Student: An exposed tryptophan sits just ahead of a pair of cysteines in this target, a thioredoxin from Companilactobacillus. The binder is an antibody Fv.

Target sequence: MMNVLKNLTTENFSQKNETGINLLSFSKDWCAQCYTQQPILEQAAEKYRERIHFYQINADDNVDLIKKYNVLSAPSLVVEKDGRAVYDVAGFLDQEQLESIIAYYL

Starting design: VH: EVQLVESGGGLVQPGGSLRLSCAASGFTIYRKYIHWVRQAPGKGLEWVAVVKASKGSTNYADSVKGRFTISADTSKNTAYLQMNSLRAEDTAVYYCSRLEGSSRLGLDYWGQGTLVTVSS VL: DIQMTQSPSSLSASVGDRVTITCRASQDIGIALAWYQQKPGKAPKLLIYSASYLQSGVPSRFSGSRSGTDFTLTISSLQPEDFATYYCQQIDFSRRRLTFGQGTKVEIK

Folding the sequences together gives this model.
């Protein structure tokens, strides 16, 4: 199964989609909740692939992006609309919680 | 095509030293975790050490700590295991493997292994 | 350190049998467990990652499940090529180490 979340790095950040809805997922190495979060994100990314751009960011490898989005812990989610952060949340999100956030911003 | 190729195994006397290499192709090791796992003849798998080149971070099993050093050379896309003060119980096939590290919890690619025999 | 208790150490089964192999972790490891198959003289091959997700190219007769600290690898209908040794492997996030179970040899009855 291909990973539908695009890896976003300091090096390719300028290629990020700037229109519509983006979900940015922040993780870090050796983070148990991040690995539990991943299947839930992948399921959502497949379900909403036509309407939402899903990105994943490794906090350990991309310190500048962590600063830009003021992300203090992992896992975290940031929702962007037309390139502007409109919502953020720290901590694990189960499927129902993630779906509620998505439904609100669609 | 992702590949890992170990080399540097051989016969060595107790107390001797040996350096193993893990040459990677089809991906860049810089931001990946490279692991060494060994298997003594007729025995199970034993994790040995890990390195991530981008962070310079390493860790070791207690059985080898202080005697083995793992490293990486990103310009050669190669990880190394320097083994010092070798003992008979270090006799094993040594594999290197990659932990995907971004989204999945598993060692997804393994080399063919290189045999280290420690014997007088 | 986290200990993995893999059982059984060996089993005999016939082609077509349902085979179940269990690993128990000494503490909560979440889904941080993988399963491997190893045939004699070959490197291990990843079957299941993150407790229950099938690695690409692995037949669907293999499945993984988790109940608390108990993890199960199931082969729904054993095939001739499945006679091998199976290992579980966990990730200890706090100590940043990996540990393998002792293995389960699946032999032809």
């Amino acid at each position: 199964m291909m990973n539908v979340l695009k890896n976003l790095t300091t090096e390719n950040f300028s290629q990020k989609n700037e229109t519509g809805i983006n979900l940015l997922s922040f993780s870090k190495d050796w983070c148990a909740q991040c690995y539990t979060q991943q299947p839930i994100l992948e399921q959502a990314a497949e379900k909403y692939r036509e309407r939402i751009h899903f990105y994943q960011i490794n906090a350990d490898d991309n310190v500048d992006l962590i600063k830009k989005y003021n992300v203090l812990s992992a896992p975290s989610l940031v929702v962007e609309k037309d390139g502007r952060a409109v919502y953020d949340v720290a901590g694990f999100l189960d499927q129902e919680q993630l779906e509620s956030i998505i439904a609100y911003y669609l | 095509e992702v590949q890992l190729v170990e080399s540097g195994g051989g016969l060595v006397q107790p107390g001797g030293s040996l350096r193993l290499s893990c040459a990677a192709s089809g991906f860049t090791i810089y931001r990946k975790y490279i692991h060494w796992v060994r298997q003594a003849p007729g025995k199970g798998l034993e994790w040995v050490a890990v390195v991530k080149a981008s962070k310079g971070s390493t860790n070791y099993a207690d059985s080898v700590k202080g005697r083995f050093t793992i490293s990486a050379d990103t310009s050669k896309n190669t990880a190394y295991l320097q083994m010092n003060s070798l003992r008979a119980e270090d006799t094993a096939v040594y594999y290197c493997s990659r932990l995907e590290g971004s989204s999945r919890l598993g060692l997804d690619y393994w080399g063919q292994g290189t045999l280290v025999t420690v014997s007088s | 350190d986290i200990q993995m208790t893999q059982s059984p150490s060996s089993l005999s089964a016939s082609v077509g049998d349902r085979v179940t192999i269990t690993c128990r972790a000494s503490q909560d490891i979440g889904i941080a467990l993988a399963w491997y198959q190893q045939k004699p003289g070959k490197a291990p091959k990843l079957l299941i990652y993150s407790a229950s997700y099938l690695q690409s190219g692995v037949p669907s007769r293999f499945s993984g499940s988790r109940s608390g600290t108990d993890f199960t690898l199931t082969i729904s209908s054993l095939q001739p090529e499945d006679f091998a040794t199976y290992y579980c492997q966990q990730i200890d996030f706090s100590r940043r180490r990996l540990t393998f179970g002792q293995g389960t040899k699946v032999e032809i009855k």

How do they meet?

Tutor: Every structure and binding outcome here comes from computational prediction, with nothing measured. H: and L: mark the binder's heavy and light chains, each numbered sequentially, and target residues have no prefix. That tryptophan, W30, lies against H:Y33, L:I91, L:F93 and L:R96. The acidic loop residues D29, D60 and D61 face basic heavy-chain side chains, while the helix carrying Y35 meets both chains.

Student: Which way, if any, do H:R31K and H:S57K move binding?

Tutor: Downward, in the prediction. In CDR-H1, lysine keeps arginine's salt bridge to E11 and contact with D61, while H:K57 finds no steady partner. Nearby, H:K55 trades its D60 salt bridge for a hydrogen bond to that residue's backbone. These small changes leave the cause unclear.

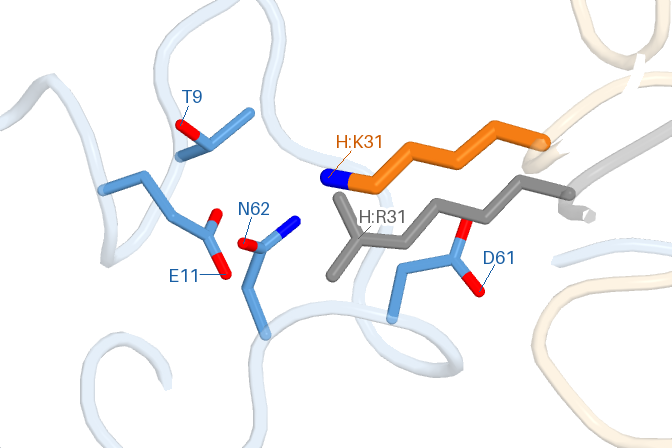
H:R31K is shown near E11 and D61, with the old side chain gray, the new one orange and target residues blue. Here and below, any dashes link polar atoms that lie close in one sampled model; the discussion ignores those that don't recur across predictions.

Student: Are H:R31Y, H:K55V and L:I31F a help, a hindrance or neither?

Tutor: A predicted help, and all three carry forward. The salt bridges to E11 and D60 disappear, leaving H:Y31 against D61 and H:V55 against D60. L:F31 still meets T36, and L:I91 gains Y35. Exposed salt bridges pay a price for shedding water, so simple packing may serve as well here.

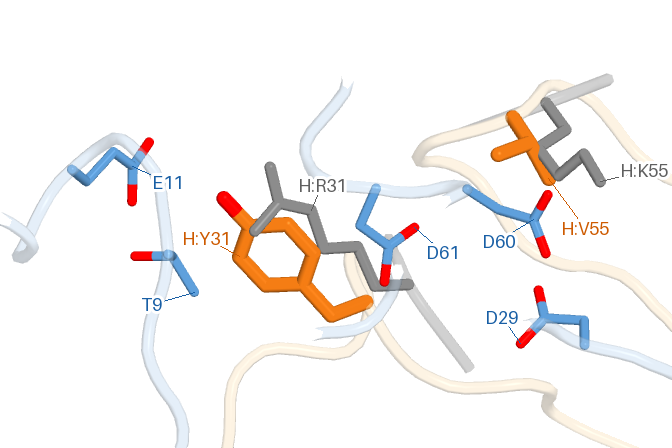
H:R31Y and H:K55V are shown with E11, D60 and D61.

Student: How do H:S103T, H:R104I and L:S50D affect the favourability of binding?

Tutor: It is predicted to go down. Threonine keeps the Q38 contact, but isoleucine cannot maintain the salt bridge that H:R104, in CDR-H3, makes with E42. L:D50 has no steady partner, and the light chain loses packing against Y35, T36 and P39, suggesting a looser hold on the helix.

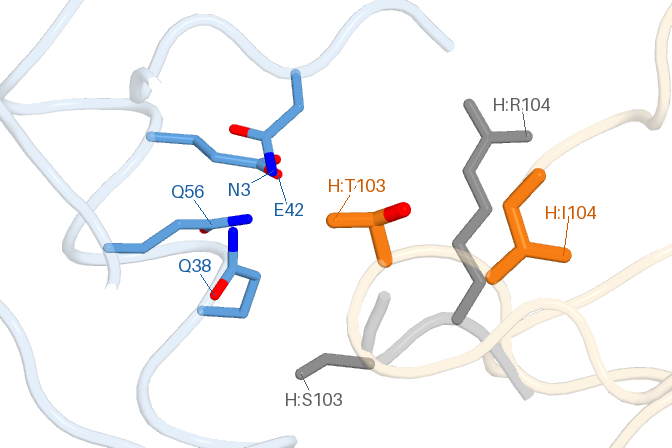
H:S103T and H:R104I appear near Q38 and E42, with the old binder laid onto the new pose.

Student: Would H:K52Q with L:F93L hurt the binder's grip?

Tutor: Yes, predicted binding weakens greatly, and no reliable pose emerges. H:K52, in CDR-H2, normally bridges D29 and D61, and glutamine lacks its charge. L:F93, in CDR-L3, covers W30, C31, A32 and Y35, and leucine is smaller. Either substitution could be responsible.

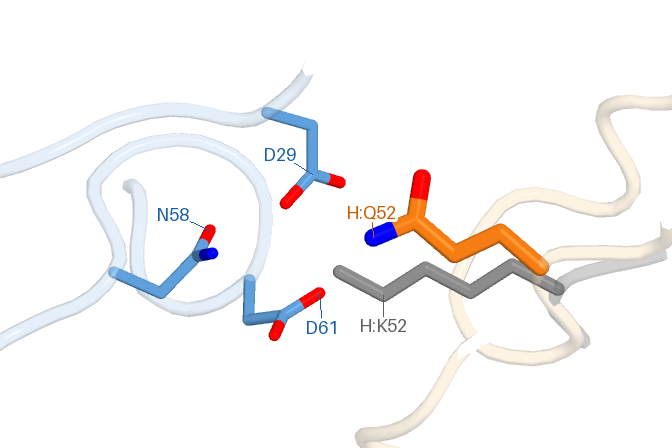
H:K52Q is shown with D29 and D61, the variant laid onto the earlier design's pose.

Student: What's the likely effect of H:Y31F and L:Y49R?

Tutor: Likely a loss in binding. Phenylalanine still rests against D61 without the hydroxyl. At framework position L:49, tyrosine only grazes M1 and E42, and arginine only grazes Y35 and E42. The contacts don't explain the drop.

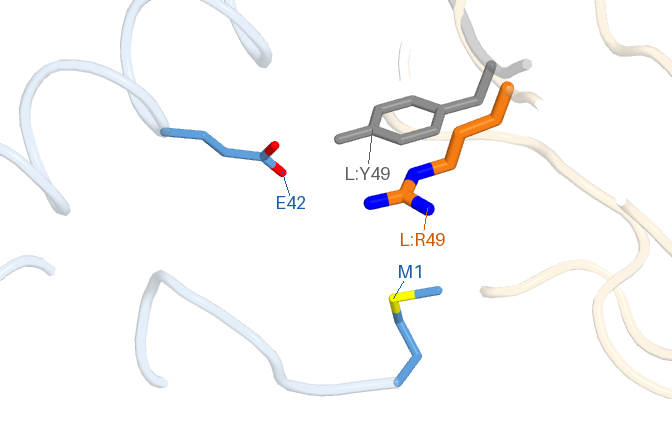
L:Y49R is shown with M1 and E42.

Student: Is the variant with H:V55A and H:S102G going to bind worse?

Tutor: Yes, worse, as modelled. Alanine loses valine's contact with D60. H:G102 skims the loop around D29 where serine skimmed Q38, and glycine may loosen CDR-H3. H:Y31 gains T9 and H:E100 hydrogen-bonds to N3, apparently without compensating.

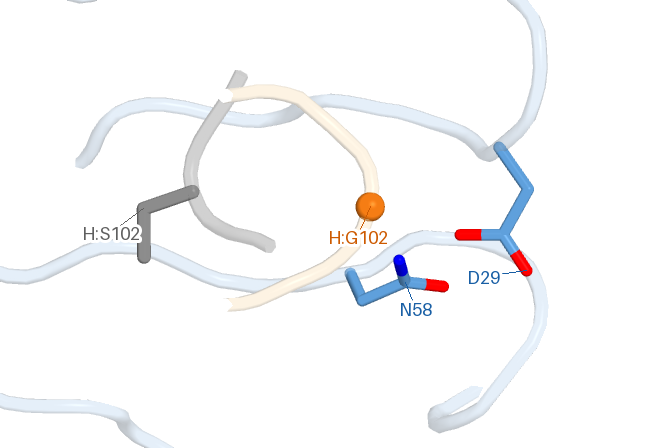
H:S102G appears near D29 and N58, with the old binder laid onto the new pose.

Student: Where do H:L99I, L:F93M and L:R97L take binding?

Tutor: It is predicted to stay about put, so the best design so far stands. Methionine preserves contact with W30, A32 and Y35, though not C31, suggesting that a flexible hydrophobic chain can stand in for the ring. Positions H:99 and L:97 are marginal before and after, and L:I91 slips off Y35.

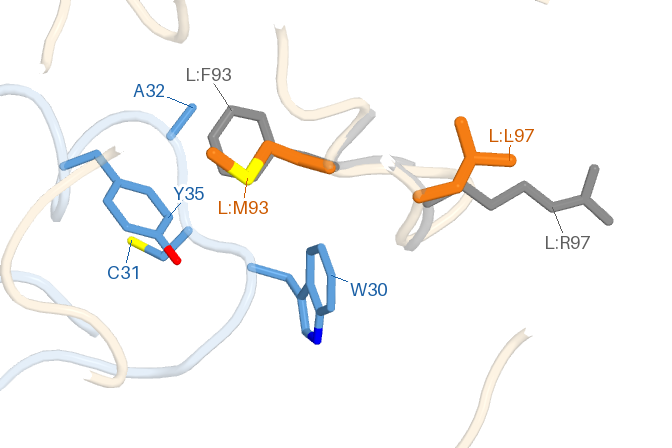
L:F93M and L:R97L are shown with W30, C31, A32 and Y35.

Student: Do L:Y49N, L:S50K and L:L98F help, hinder or do neither?

Tutor: They are predicted to hinder. L:N49 loses tyrosine's faint contacts, and L:F98 meets W30 as leucine does. L:K50 gains a salt bridge to E42, but the pose shifts, H:R104 leaves E42 for S27, and packing against T36 and P39 goes. The new lysine may simply displace an existing partner.

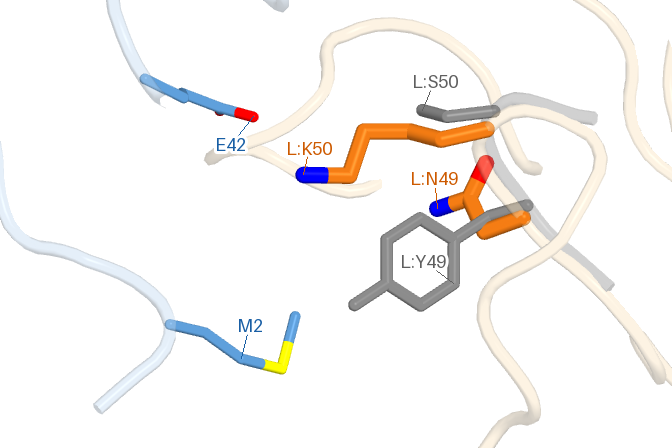
L:S50K and L:Y49N appear near M2 and E42, with the old binder laid onto the new pose.

Student: What happens to the favourability of binding with H:Y31H and L:Y49V?

Tutor: It is essentially unaffected in the prediction, and neither is kept. Histidine stays against D61 and adds a hydrogen bond to it. L:V49 merely brushes Y35, while L:S50 gains hydrogen bonds and packing there and L:F31 loses T36. The gains and losses may cancel.

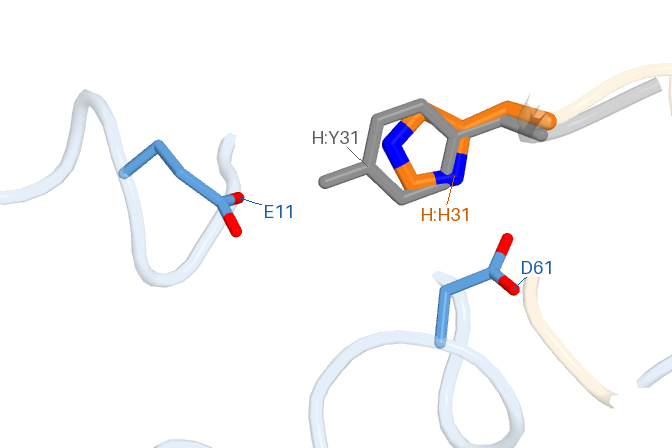
H:Y31H is shown with E11 and D61.

Student: Would H:Y33L, H:G101P and L:F31I weaken the grip?

Tutor: No, they greatly improve predicted binding, and this becomes the best design so far. H:L33 gives up tyrosine's hydrogen bonds to D29 and W30 but still touches W30. H:P101 settles against D29, where glycine has no steady contact, and the restored L:I31 meets Y35 as well as T36. H:K52 also packs against D29, and H:S102 hydrogen-bonds to Y35 and the K28 backbone. Proline may stiffen CDR-H3 in a useful shape, though the round cannot separate the substitutions.

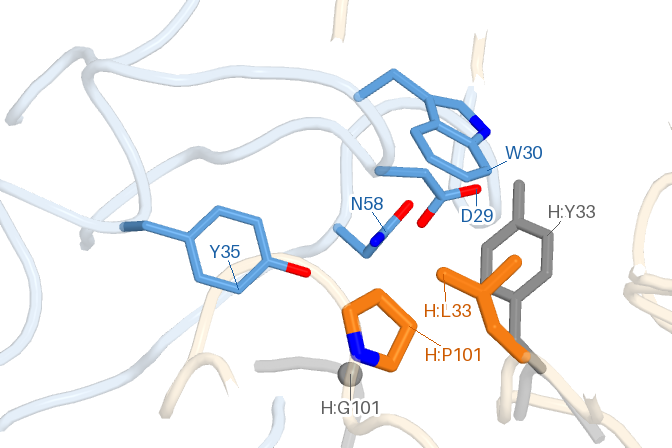
H:Y33L and H:G101P are shown with D29, W30 and Y35.

Student: What should I expect from H:Y31W, H:K52R and H:S103T?

Tutor: Likely a large loss in binding, despite added contacts. Tryptophan reaches T9, threonine meets Q38, and arginine keeps the D29 and D61 salt bridges while bonding to N58. However, H:L33 loses W30, H:V55 loses D60 and H:S102 loses K28. The bulkier side chains may push their neighbours out of place.

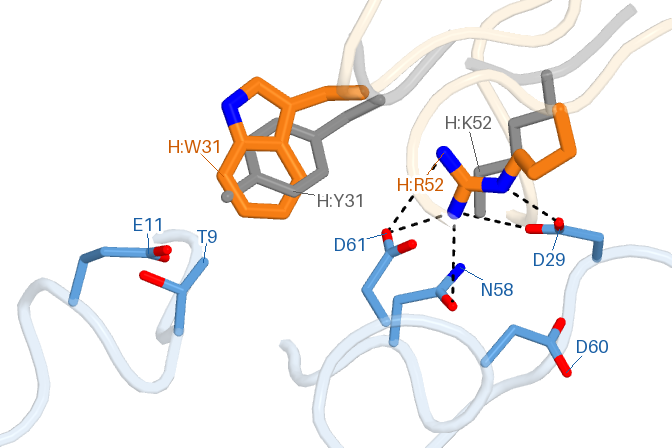
H:K52R and H:Y31W are shown with T9, D29, N58 and D61.

Student: Will binding be worse with H:S102N, H:S103F and L:Y53D?

Tutor: Yes, far worse, by prediction. Asparagine bonds to S27 and N58 in place of serine's K28, D29 and Y35, and H:F103 turns to N3. In CDR-L2, aspartate forfeits the contact between tyrosine's ring and P39. L:I31 and L:I91 also leave the helix, which probably adds to the cost.

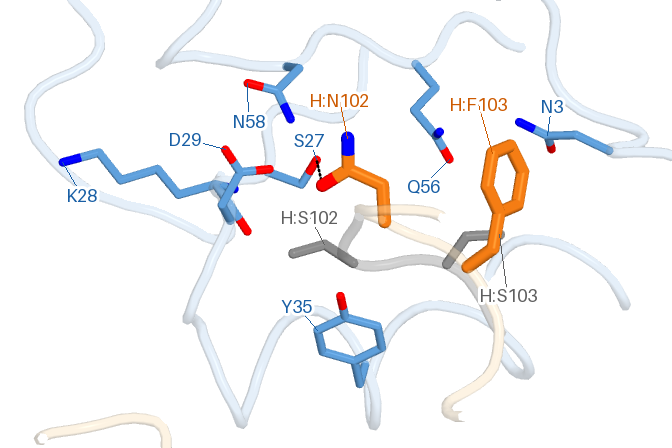
H:S102N and H:S103F are shown with N3, S27, Y35 and N58.

Student: In which direction do H:S54H, H:S102T and H:R104L move binding?

Tutor: Sharply downward, as computed. Histidine keeps serine's hydrogen bond to D61. Threonine, despite its hydroxyl, loses the H:S102 hydrogen bonds and just touches N58, perhaps because its branch fits poorly. Leucine removes the E42 salt bridge, and contacts from H:V55 to D60 and L:L98 to W30 also go.

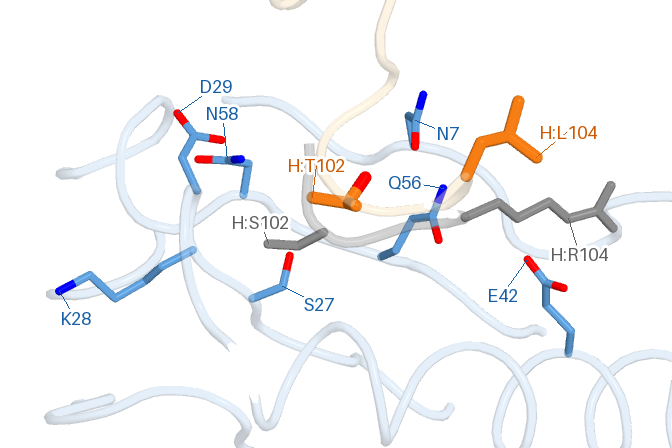
H:S102T and H:R104L are shown with K28, D29, E42 and N58.

Student: What is your verdict on H:V50E, H:R104I and H:L105I?

Tutor: A major hindrance to predicted binding. H:E50 presses against W30 more than valine does, putting a charge beside a largely nonpolar ring. The isoleucines lose the E42 salt bridge and the H:L105 contact with Y35. The pose shifts, and although the light chain gains contacts with Y35, H:S102 loses its bonds to K28 and Y35.

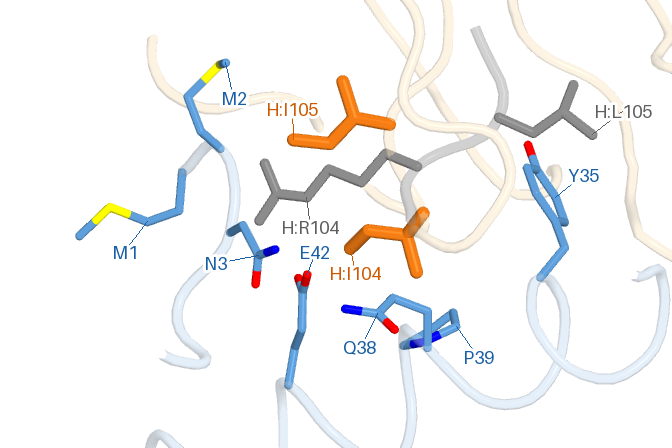
H:R104I and H:L105I are shown with Y35, Q38 and E42.

Student: How does the favourability of binding respond to H:Y31K, H:R104K and L:R96E?

Tutor: It falls steeply in the prediction. H:K31 still touches D61 and L:E96 still touches W30, though glutamate cannot offer the ring arginine's cation attraction. H:K104 keeps the charge yet loses E42, hinting that arginine's reach and shape matter. L:I31 and L:I91 both lose Y35.

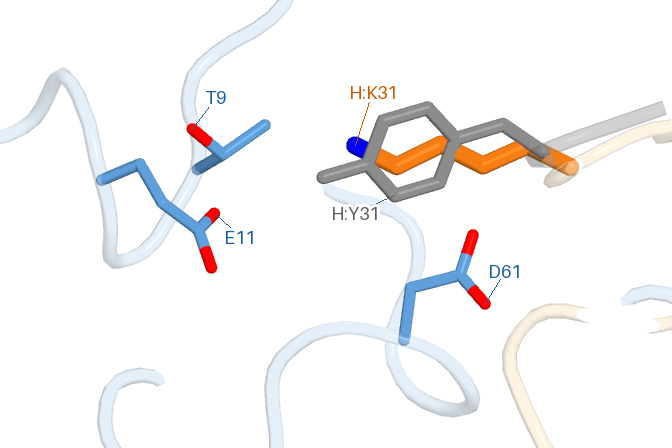
H:Y31K is shown with T9, E11 and D61.

Student: Would H:K52N, H:Y109W and L:I31H hurt the grip?

Tutor: Yes, predicted binding is much weaker, with no dependable pose to inspect. Short, neutral asparagine cannot form lysine's salt bridges to D29 and D61, which makes it a plausible cause. But histidine also replaces a hydrophobic partner of Y35 and T36. H:Y109 has no steady contact to lose.

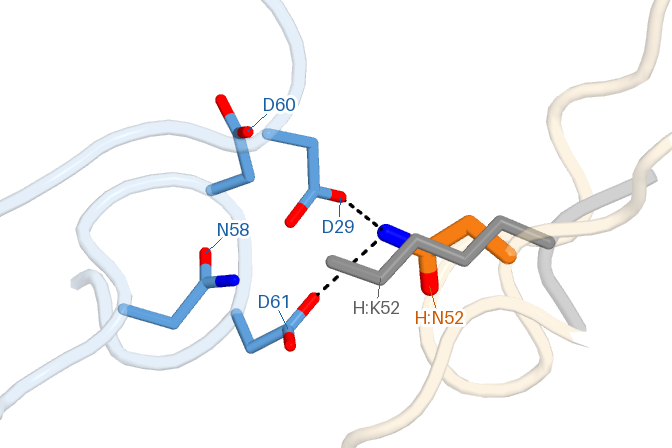
H:K52N is shown with D29, N58, D60 and D61.

Student: What's the likely effect of H:A53L and H:L105K?

Tutor: Likely a gain in binding, and both are kept. Neither new side chain touches the target steadily, and the H:L105 contact with Y35 goes. H:R104, however, now hydrogen-bonds to S27 and lies along C34 and Y35. H:L33 loses W30, and H:S102 loses its bonds to K28 and Y35. The benefit seems indirect, perhaps because removing leucine makes room for the arginine.

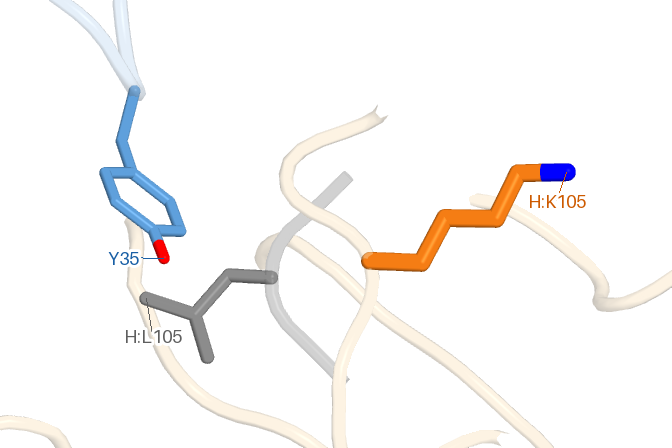
H:L105K is shown with Y35.

Student: Is a variant with H:Y31K, H:P101G and H:R104L going to bind worse?

Tutor: Yes, it is expected to bind far worse. Lysine adds an E11 salt bridge, but glycine only brushes D29, where proline sits firmly. Leucine keeps just the packing against Q38, losing arginine's hydrogen bonds to S27, K28 and Q38 and its contact with C34 and Y35. New light-chain bonds to E42 and Y35 apparently cannot make up for this.

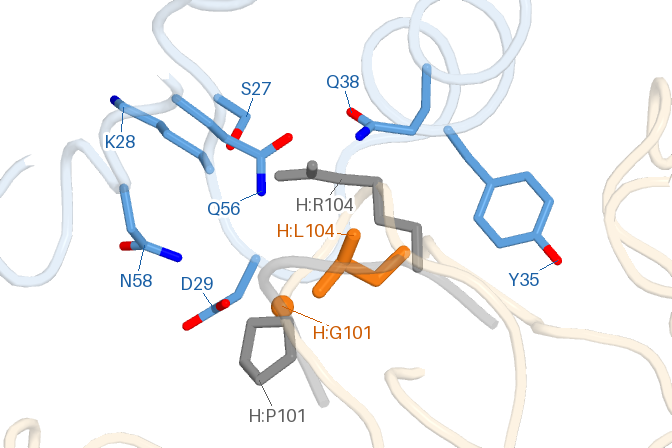
H:R104L and H:P101G are shown with S27, K28, D29, Y35 and Q38.

Student: Which design comes out best overall?

Tutor: The one from the H:A53L and H:L105K round, which also carries H:R31Y, H:Y33L, H:K55V and H:G101P, with L:I31 back as it began. Its predicted binding is far better than the starting design's, and its modelled interface is confident.

Final design: VH: EVQLVESGGGLVQPGGSLRLSCAASGFTIYYKLIHWVRQAPGKGLEWVAVVKLSVGSTNYADSVKGRFTISADTSKNTAYLQMNSLRAEDTAVYYCSRLEPSSRKGLDYWGQGTLVTVSS VL: DIQMTQSPSSLSASVGDRVTITCRASQDIGIALAWYQQKPGKAPKLLIYSASYLQSGVPSRFSGSRSGTDFTLTISSLQPEDFATYYCQQIDFSRRRLTFGQGTKVEIK

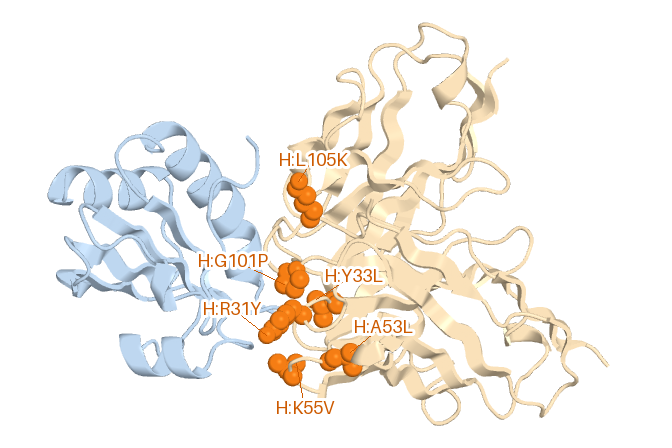
The whole final complex is shown with the target pale blue, the binder pale orange and side chains that differ from the start as orange spheres.

Student: So what does this target want from a binder?

Tutor: The predictions favor a largely hydrophobic light-chain surface, with L:I91, L:F93 and L:R96 around W30, and L:I31, L:A32 and L:Y53 along Y35, T36 and P39. Methionine appears tolerable at L:93.

On the acidic loops, they favor lysine at H:52 between D29 and D61, supported by the H:S54 hydrogen bond and uncharged packing from H:Y31 and H:V55. In CDR-H3, they favor proline at H:101 against D29, serine at H:102, and arginine at H:104, whose long chain lies beside C34 and Y35 while it bonds to S27, K28 and Q38.

They disfavor replacing H:K52, H:S102 or H:R104, even conservatively, and introducing acidic side chains near W30 or the helix, although every such substitution comes with others that may share the blame. Extra salt bridges to E11 or E42 do not appear worth disturbing the contacts around D29, W30 and Y35.